Scientist: The target is a bacterial ThiS family protein: MPTVHFTANLQRHVASPTIVVEGATVGEVLAAVFEQNPRLRGYVVDEQGAVRKHMNVFIDGVQLRDRAGTSDAVTPESEIYVIQALSGG

The starting nanobody, numbered sequentially along its chain, is: EVQLVESGGGVVQPGGSLRLSCAASGFTVSDYLMSWVRQAPGKGPEWVSSIGKGNGIRMYADSVKGRFTISRDNSKNTLYLQMNSLRPEDTALYYCAKDDPISWLEDRSSQGTLVTVSS

Structure prediction before any mutation:
């Protein structure tokens, strides 16, 4: 099962800084995370389900390519990082 | 007490290179997500790069990918940023951050190191 890591400021809304969920795409993984942690949804995705501009999602060190559909593939060994980054202006 | 001390900044011409260091005390850098964040004059902070705990998965903002390399030396408890092919838009005060790139704004845990890229 893929492992999802959250930064410290997101951890207020997640039961654990690391969560293991099922899913074959980023979208499936995020849906599973949001089912367990509904408040986290608004921090990560917009109302259309697209990953918000200031949120970076990395799959095994590769940045998420499909921010709108979140169709990027994951494996059971994948390490996914959800990082809130401030834009420089 | 957790402390982060940045160094290695300076003035360099476009196309040049610098290596930044972040000496950590009070914690083990390999146990945490470690990040570089920069703030250009008159702008808000910008995430640059992170290295994951444990296995050290390295992550970069699009603006620096291919030019910058994050690393750490666990024996010295030190985080590094190798900056190559520097551009004027890389001019900023650079900070390292423990755990979360945003937390340095809230905790003010370090002074940063200034990088100036100009002719």
């Amino acid at each position: 099962m893929p492992t999802v890591h959250f930064t410290a400021n997101l951890q207020r809304h997640v039961a654990s800084p690391t969560i293991v969920v099922e899913g074959a795409t980023v979208g499936e993984v995020l849906a599973a995370v949001f089912e367990q942690n509904p408040r986290l949804r608004g921090y990560v995705v917009d109302e259309q389900g697209a990953v918000r501009k200031h949120m970076n999602v990395f799959i095994d060190g590769v940045q998420l390519r499909d921010r709108a559909g979140t169709s990027d593939a994951v494996t059971p060994e994948s390490e996914i990082y959800v990082i809130q980054a401030l834009s420089g202006g | 007490e957790v402390q982060l001390v940045e160094s290695g900044g300076g003035v360099v011409q476009p196309g040049g290179s610098l290596r930044l260091s972040c000496a950590a005390s009070g914690f083990t850098v390999s146990d945490y997500l470690m990040s570089w964040v920069r703030q250009a004059p008159g702008k808000g902070p910008e995430w640059v790069s992170s290295i994951g705990k444990g296995n050290g998965i390295r992550m970069y903002a699009d603006s620096v990918k291919g030019r910058f390399t994050i690393s750490r030396d666990n024996s010295k408890n030190t985080l590094y940023l190798q900056m190559n092919s520097l551009r004027p838009e890389d001019t900023a005060l650079y900070y390292c951050a423990k755990d979360d790139p945003i937390s340095w704004l809230e905790d003010r845990s370090s002074q940063g190191t200034l990088v100036t890229v100009s002719s």

Colleague: All structures and changes in binding here are predictions rather than measurements.

Scientist: What comes of M59V/D99F, just after CDR2 and in CDR3?

Colleague: Predicted affinity decreases sharply. In the parent, our best design so far, Met59 lies against the target's Phe58, Tyr81 and Ile83, and Asp99 touches target Ala8. The candidate has no reliable pose, so neither substitution can be singled out, and the parent stays.

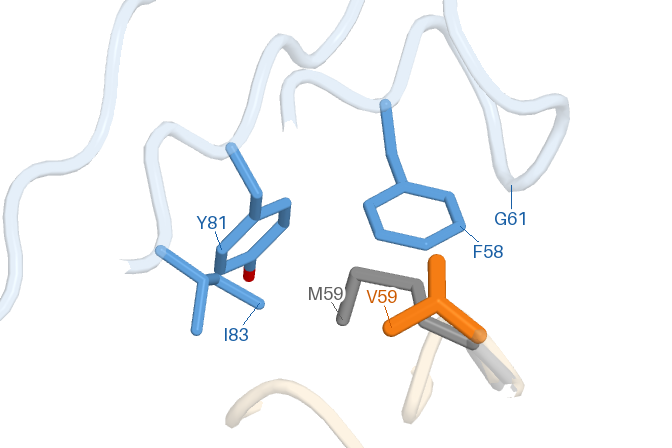
M59V laid onto the parent's pose near target Phe58, Tyr81 and Ile83, with the old side chain gray, the new orange and target residues blue. Dashes in these pictures mark polar contacts in a single prediction; some don't hold up in repeat predictions, and the text doesn't count them.

Scientist: And D100V/I102T, both in CDR3?

Colleague: Predicted binding is improved, making this the parent. Asp100 touched target Thr7, Ala8 and Asn9, hydrogen-bonding to the Asn9 backbone; Val100 meets Thr7 and Ile83, which plausibly suit a nonpolar group. Position 102 leaves target Gln84 and Leu86 to touch Asn9 and hydrogen-bond to Arg12. Binder Val37 also gains target Leu86, while binder Asp99 gains Thr7 and a hydrogen bond to the Ala8 backbone.

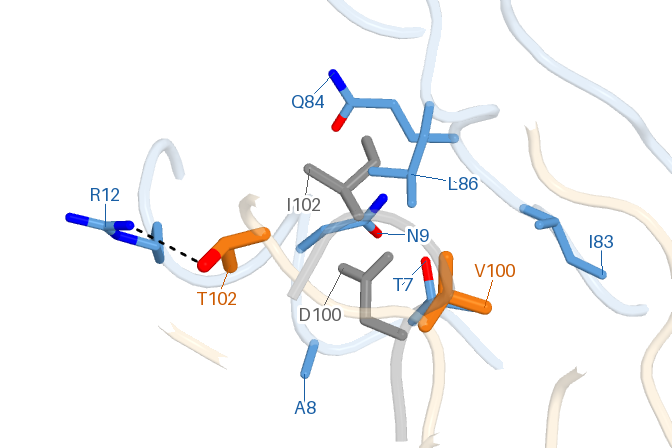
D100V/I102T with target Thr7, Asn9, Arg12 and Ile83.

Scientist: What about L33F/D99S, in CDR1 and CDR3?

Colleague: It is expected to be a much weaker binder and is dropped. Leu33 rested on target Tyr81, and Asp99 held target Thr7 and Ala8. Phenylalanine may be too bulky or serine too short, but no dependable pose emerges to check.

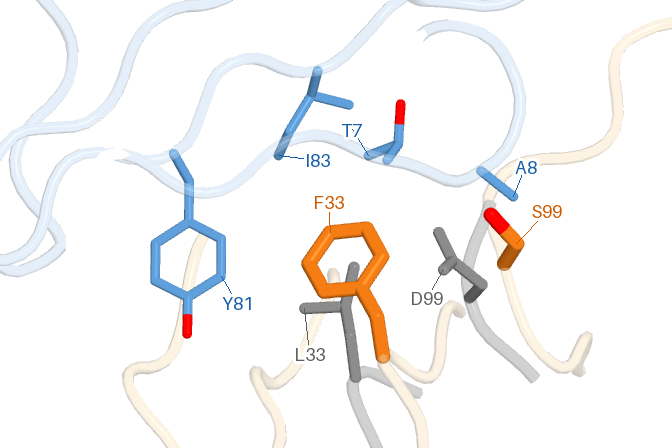
L33F/D99S with target Thr7, Ala8 and Tyr81.

Scientist: How does S50N/G52N, at the start of CDR2, fare?

Colleague: Predicted binding is greatly reduced, so the parent stands. Ser50 and Gly52 only graze target Ile83 and Tyr81, respectively. The candidate cannot be placed with confidence; perhaps there is too little room for two asparagines.

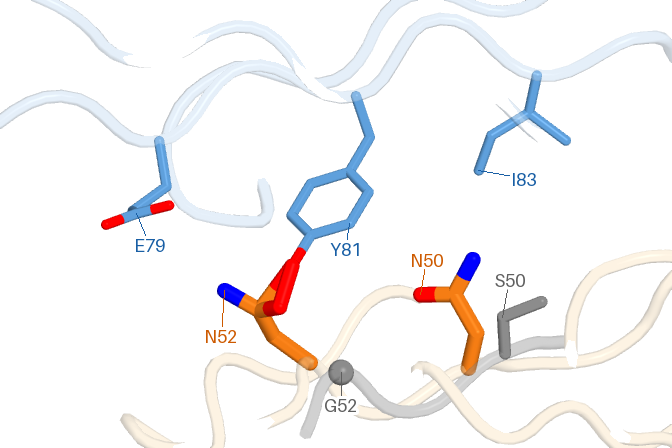
S50N/G52N beside target Glu79, Tyr81 and Ile83.

Scientist: And two tyrosines, M59Y/V100Y?

Colleague: The modelled interface deteriorates severely, and neither is kept. Met59 and Val100 both touched target Ile83, with Phe58 and Tyr81 also against the methionine. Large rings might crowd this surface, though the candidate's pose is too uncertain to tell.

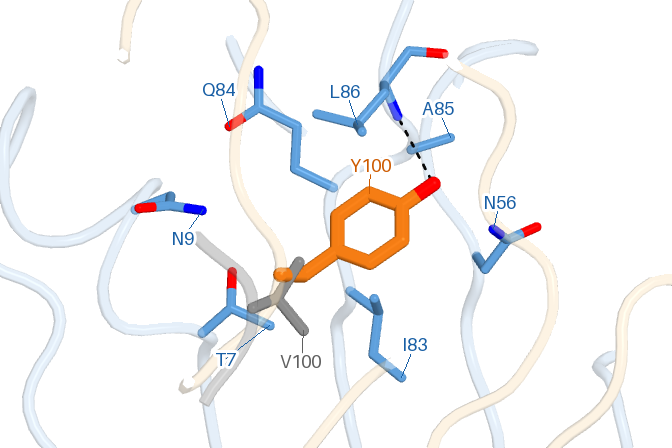
V100Y among target Thr7, Asn9, Ile83 and Leu86.

Scientist: What does K53E/W104F do, in CDR2 and CDR3?

Colleague: It is predicted to boost binding and becomes the parent. Lys53 hardly reached target Tyr81, whereas Glu53 hydrogen-bonds to it and to target His5. Binder Asn55 also bonds to Tyr81, and binder Ile57 and Val100 pick up target Asp60 and Leu86. Neither residue at 104 makes lasting contact, so the new carboxylate is the likelier contributor, though it is not tested alone.

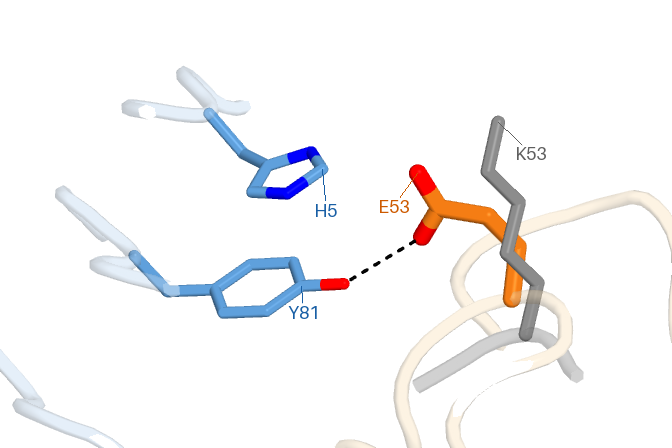
K53E with target His5 and Tyr81.

Scientist: What follows from V100A/T102I in CDR3?

Colleague: A large decrease in predicted affinity, so both are discarded. Val100 touched target Thr7, Asn9 and Leu86, with a backbone hydrogen bond to Asn9; the smaller alanine keeps only Thr7. Ile102 retains target Asn9 but loses Arg12. Binder Val37 also loses Leu86, and binder Asp99 loses Thr7 and its Ala8 bond, suggesting a poorly seated loop.

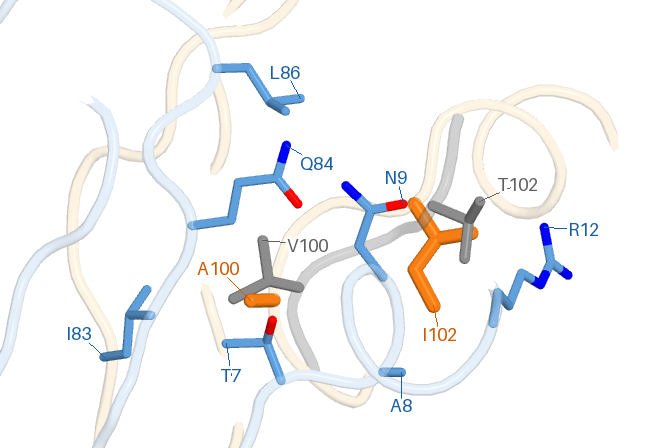
V100A/T102I with target Thr7, Asn9, Arg12 and Leu86.

Scientist: And N55H/I57V, within CDR2?

Colleague: Predicted binding is reduced, and the parent remains. Val57 touches target Asp60 and Glu79 just as isoleucine did, but His55 gives up asparagine's hydrogen bond to target Tyr81 and finds no steady partner. That loss is the more plausible cause.

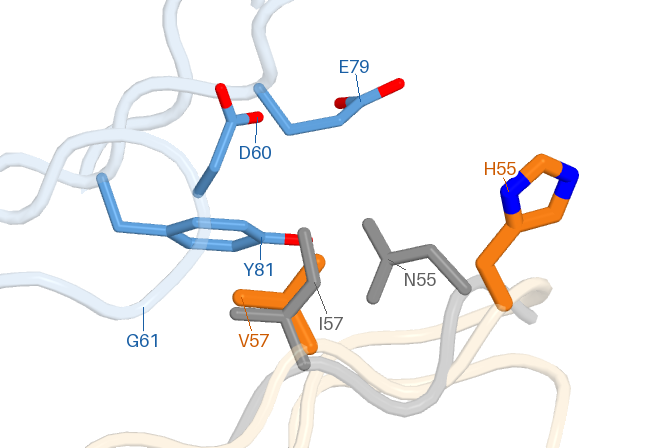
N55H/I57V near target Asp60, Glu79 and Tyr81.

Scientist: How about E53K/T102I, restoring two starting residues?

Colleague: The pair is predicted to diminish binding and is set aside. Ile102 keeps threonine's contacts with target Asn9 and Arg12 here. Lys53, however, loses the hydrogen bonds to target His5 and Tyr81, and binder Asn55 loses its own to Tyr81. This fits a preference for a hydrogen-bond acceptor at 53.

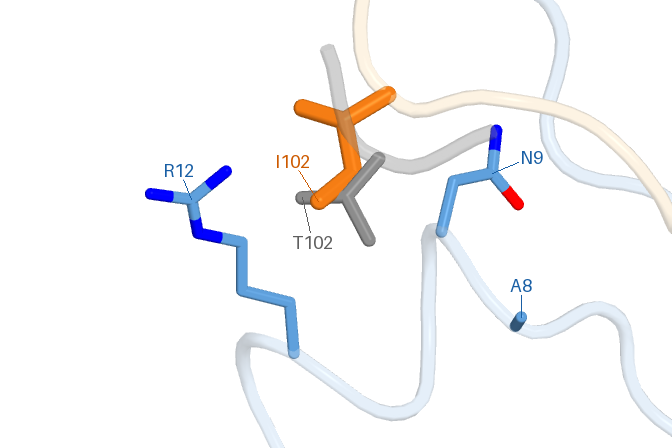
T102I beside target Ala8, Asn9 and Arg12.

Scientist: What happens with M59V/D99G?

Colleague: Predicted affinity decreases steeply, leaving the parent in place. No trustworthy pose is found. Valine may lack methionine's reach toward target Phe58 and Tyr81, while glycine removes the side chain that sat by target Thr7 and Ala8.

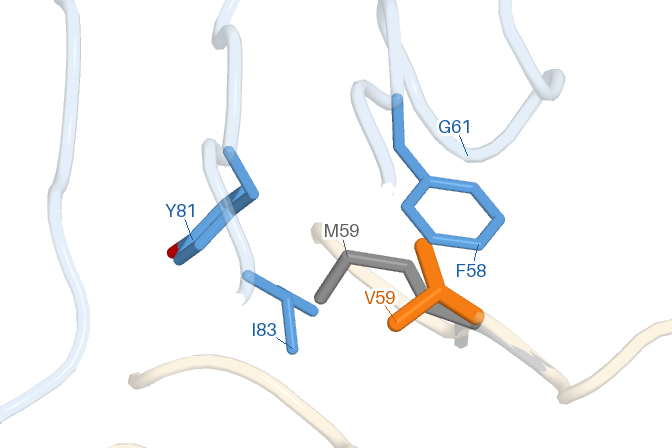
M59V laid onto the parent's pose, with target Phe58, Tyr81 and Ile83.

Scientist: And M59I/P101Y, which includes the CDR3 proline?

Colleague: This candidate is expected to be a far weaker binder and is not kept. Its placement is unresolved. Pro101 only brushed target Asn9 and Leu86, but its rigid ring may shape the loop; alternatively, branched isoleucine may fit methionine's aromatic patch poorly.

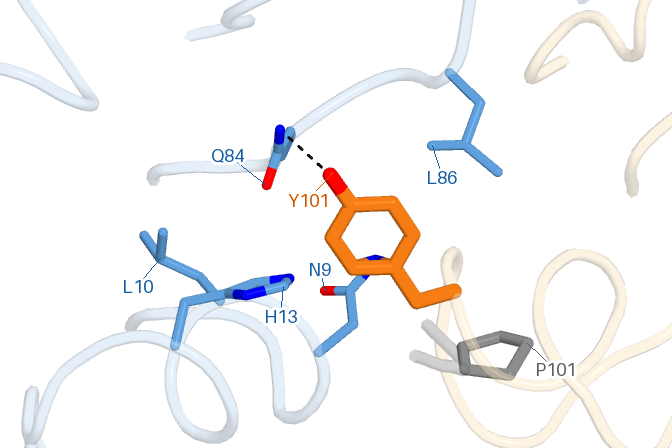
P101Y near target Asn9, His13 and Leu86.

Scientist: What of D99N/V100L, side by side in CDR3?

Colleague: Predicted binding is greatly reduced, so the parent carries on. Asn99 still hydrogen-bonds to the target's Ala8 backbone but loses aspartate's packing against Thr7 and Ala8. Leu100 merely skims Ala8, giving up valine's hold on Thr7, Asn9 and Leu86. Shape seems to matter here, even among chemically similar residues.

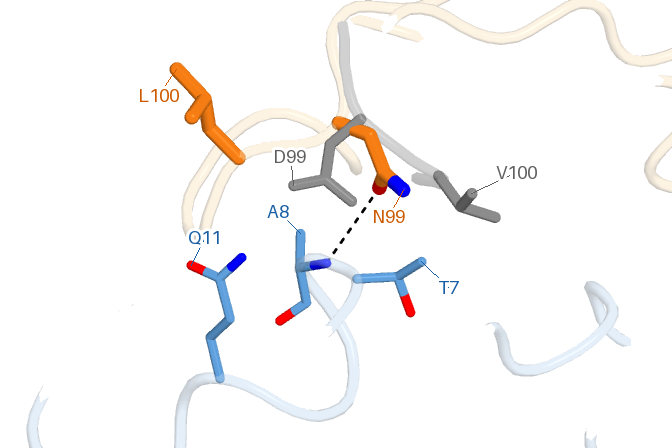
D99N/V100L with the parent laid onto the new pose, near target Thr7, Ala8 and Gln11.

Scientist: Suppose two CDR3 positions revert, with V100D/T102I?

Colleague: The modelled interface deteriorates markedly, and the reversion is dropped. Asp100 touches target Thr7 and Asn9 but lacks valine's Leu86 contact and backbone bond. Ile102 moves from target Asn9 and Arg12 to Gln84 and Leu86, and binder Asp99 loses Thr7 and its Ala8 bond. Val100 and Thr102 together appear to seat the loop against the target's helix.

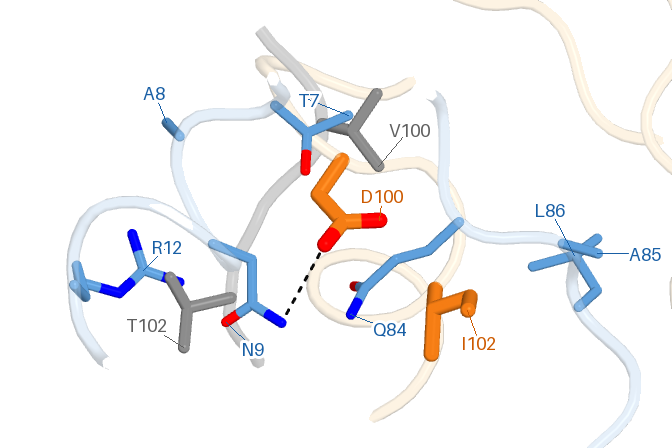
V100D/T102I with target Thr7, Asn9, Arg12, Gln84 and Leu86.

Scientist: What about G54H/S103A, in CDR2 and CDR3?

Colleague: Predicted affinity increases, and this candidate becomes the parent. Neither position touches the target consistently before or after, and binder Glu53 even loses its hydrogen bond to target His5. The contacts do not explain the gain.

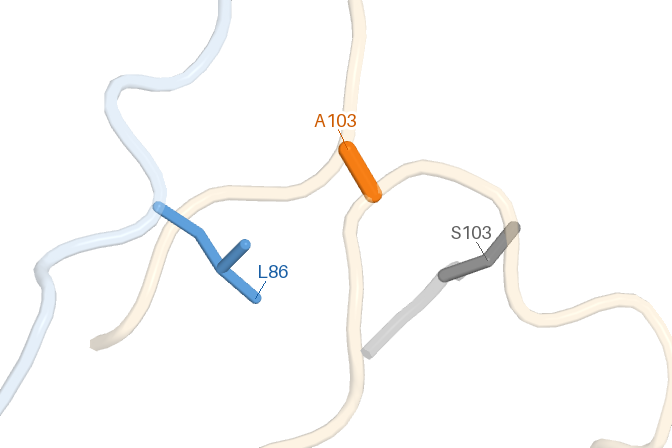
S103A with target Leu86.

Scientist: And G52A/E53D in CDR2?

Colleague: It is expected to be a weaker binder, so neither substitution stays. Ala52 makes fuller contact with target Tyr81 than glycine did, but Asp53 loses glutamate's hydrogen bond to that residue, probably because it is one carbon shorter. Binder Val100 also loses target Leu86.

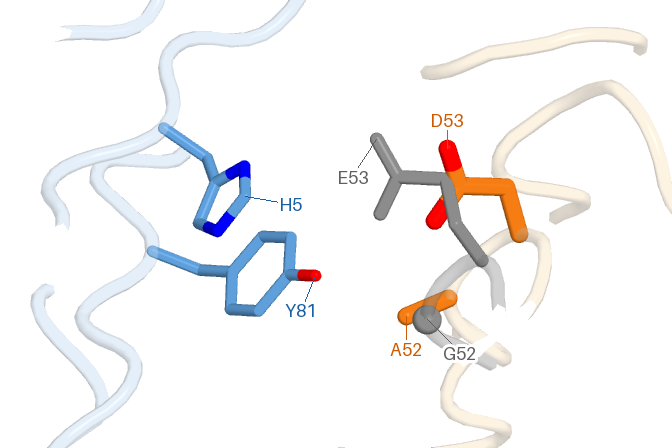
G52A/E53D beside target His5 and Tyr81.

Scientist: How does G52L/D99T compare?

Colleague: It is predicted to diminish binding greatly and is discarded. Leucine adds bulk where Gly52 grazed target Tyr81, and threonine replaces the aspartate bonded to target Ala8. Without a credible pose, either could be responsible.

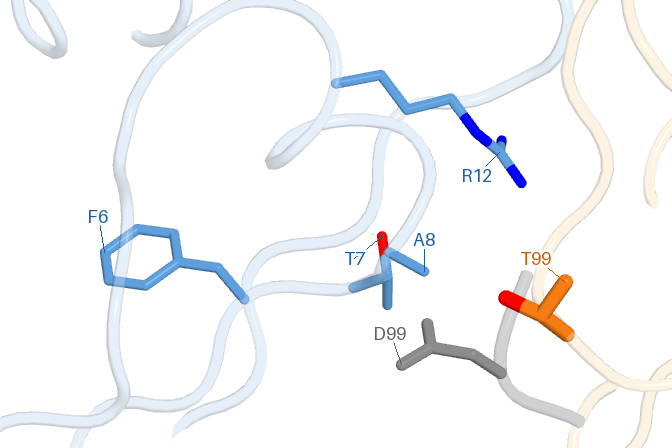
D99T near target Thr7, Ala8 and Arg12.

Scientist: What is the result of D99I/T102L?

Colleague: Predicted affinity decreases a great deal, and the parent is retained. Ile99 touches target Ala8 without aspartate's hydrogen bond or Thr7 contact, and Leu102 keeps target Asn9 but trades Arg12 for Gln84. In the binder's framework, Gly44 and Trp47 lose backbone bonds to target Gly88 and Leu86, and Glu46 loses target Ser87. Removing both polar groups may shift the whole binder.

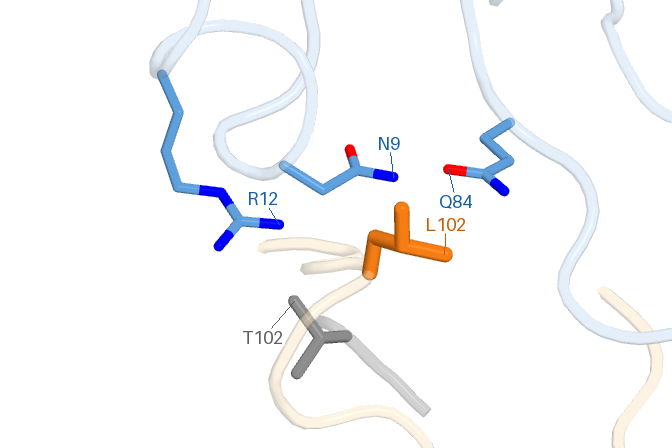
T102L with target Asn9, Arg12 and Gln84.

Scientist: And S50G/M59F, flanking CDR2?

Colleague: Predicted binding is much reduced, so it is not adopted. Gly50 loses serine's faint contact with target Ile83, which binder Val100 now touches. Phe59 keeps target Phe58 and Tyr81 and adds Gly61. Yet binder Gly44 and Pro45 lose their backbone bonds to target Gly88, and binder Glu46 loses Ser87, which may outweigh the added packing.

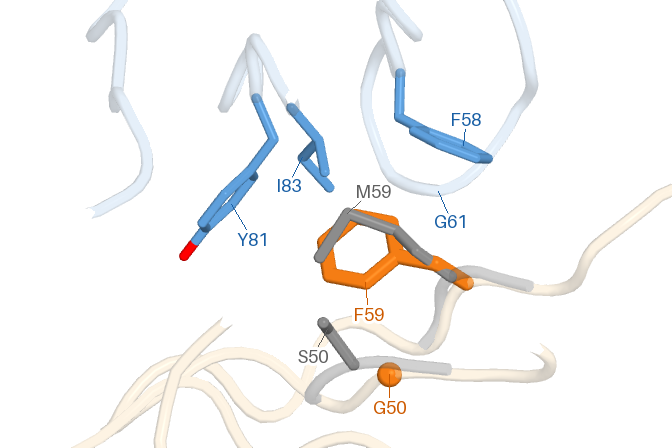
S50G/M59F with target Phe58, Gly61, Tyr81 and Ile83.

Scientist: Which design is best overall?

Colleague: The one carrying K53E/G54H/D100V/I102T/S103A/W104F, which has a confidently modelled interface and is expected to be a much stronger binder than the start: EVQLVESGGGVVQPGGSLRLSCAASGFTVSDYLMSWVRQAPGKGPEWVSSIGEHNGIRMYADSVKGRFTISRDNSKNTLYLQMNSLRPEDTALYYCAKDVPTAFLEDRSSQGTLVTVSS

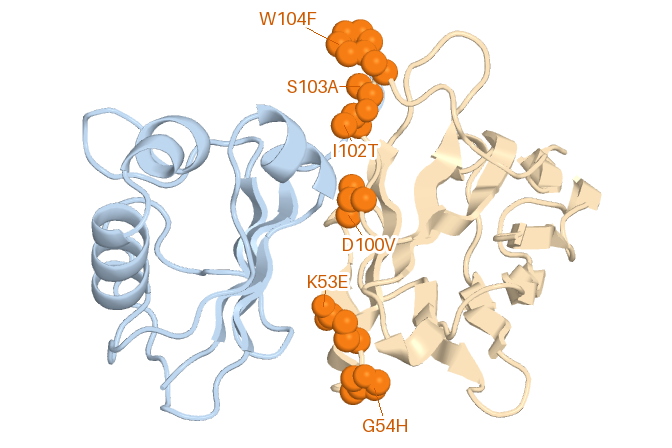
The whole final complex, with the target pale blue, the binder pale orange and side chains that differ from the start as orange spheres.

Scientist: So what does this target want from a binder?

Colleague: Substitutions came in pairs, so individual preferences are inferences. Against target Thr7, Ala8, Asn9 and Arg12, the predictions favor a CDR3 with hydrogen-bonding Asp99, compact nonpolar Val100 and small polar Thr102. Around target Tyr81, they favor hydrogen bonds from Glu53 and Asn55 and nonpolar packing from Leu33 and flexible Met59, which also covers target Phe58. Binder Ile57 lies against target Asp60 and Glu79. Framework residues Gly44 to Trp47 hold the target's Leu86 to Gly88 tail through packing and backbone hydrogen bonds.

The predictions disfavor replacing binder Met59 or Asp99, resizing Val100, adding bulk at Gly52, or putting a larger nonpolar residue at 102. They also disfavor extra packing that comes at the cost of hydrogen bonds to the target's Tyr81 or its tail.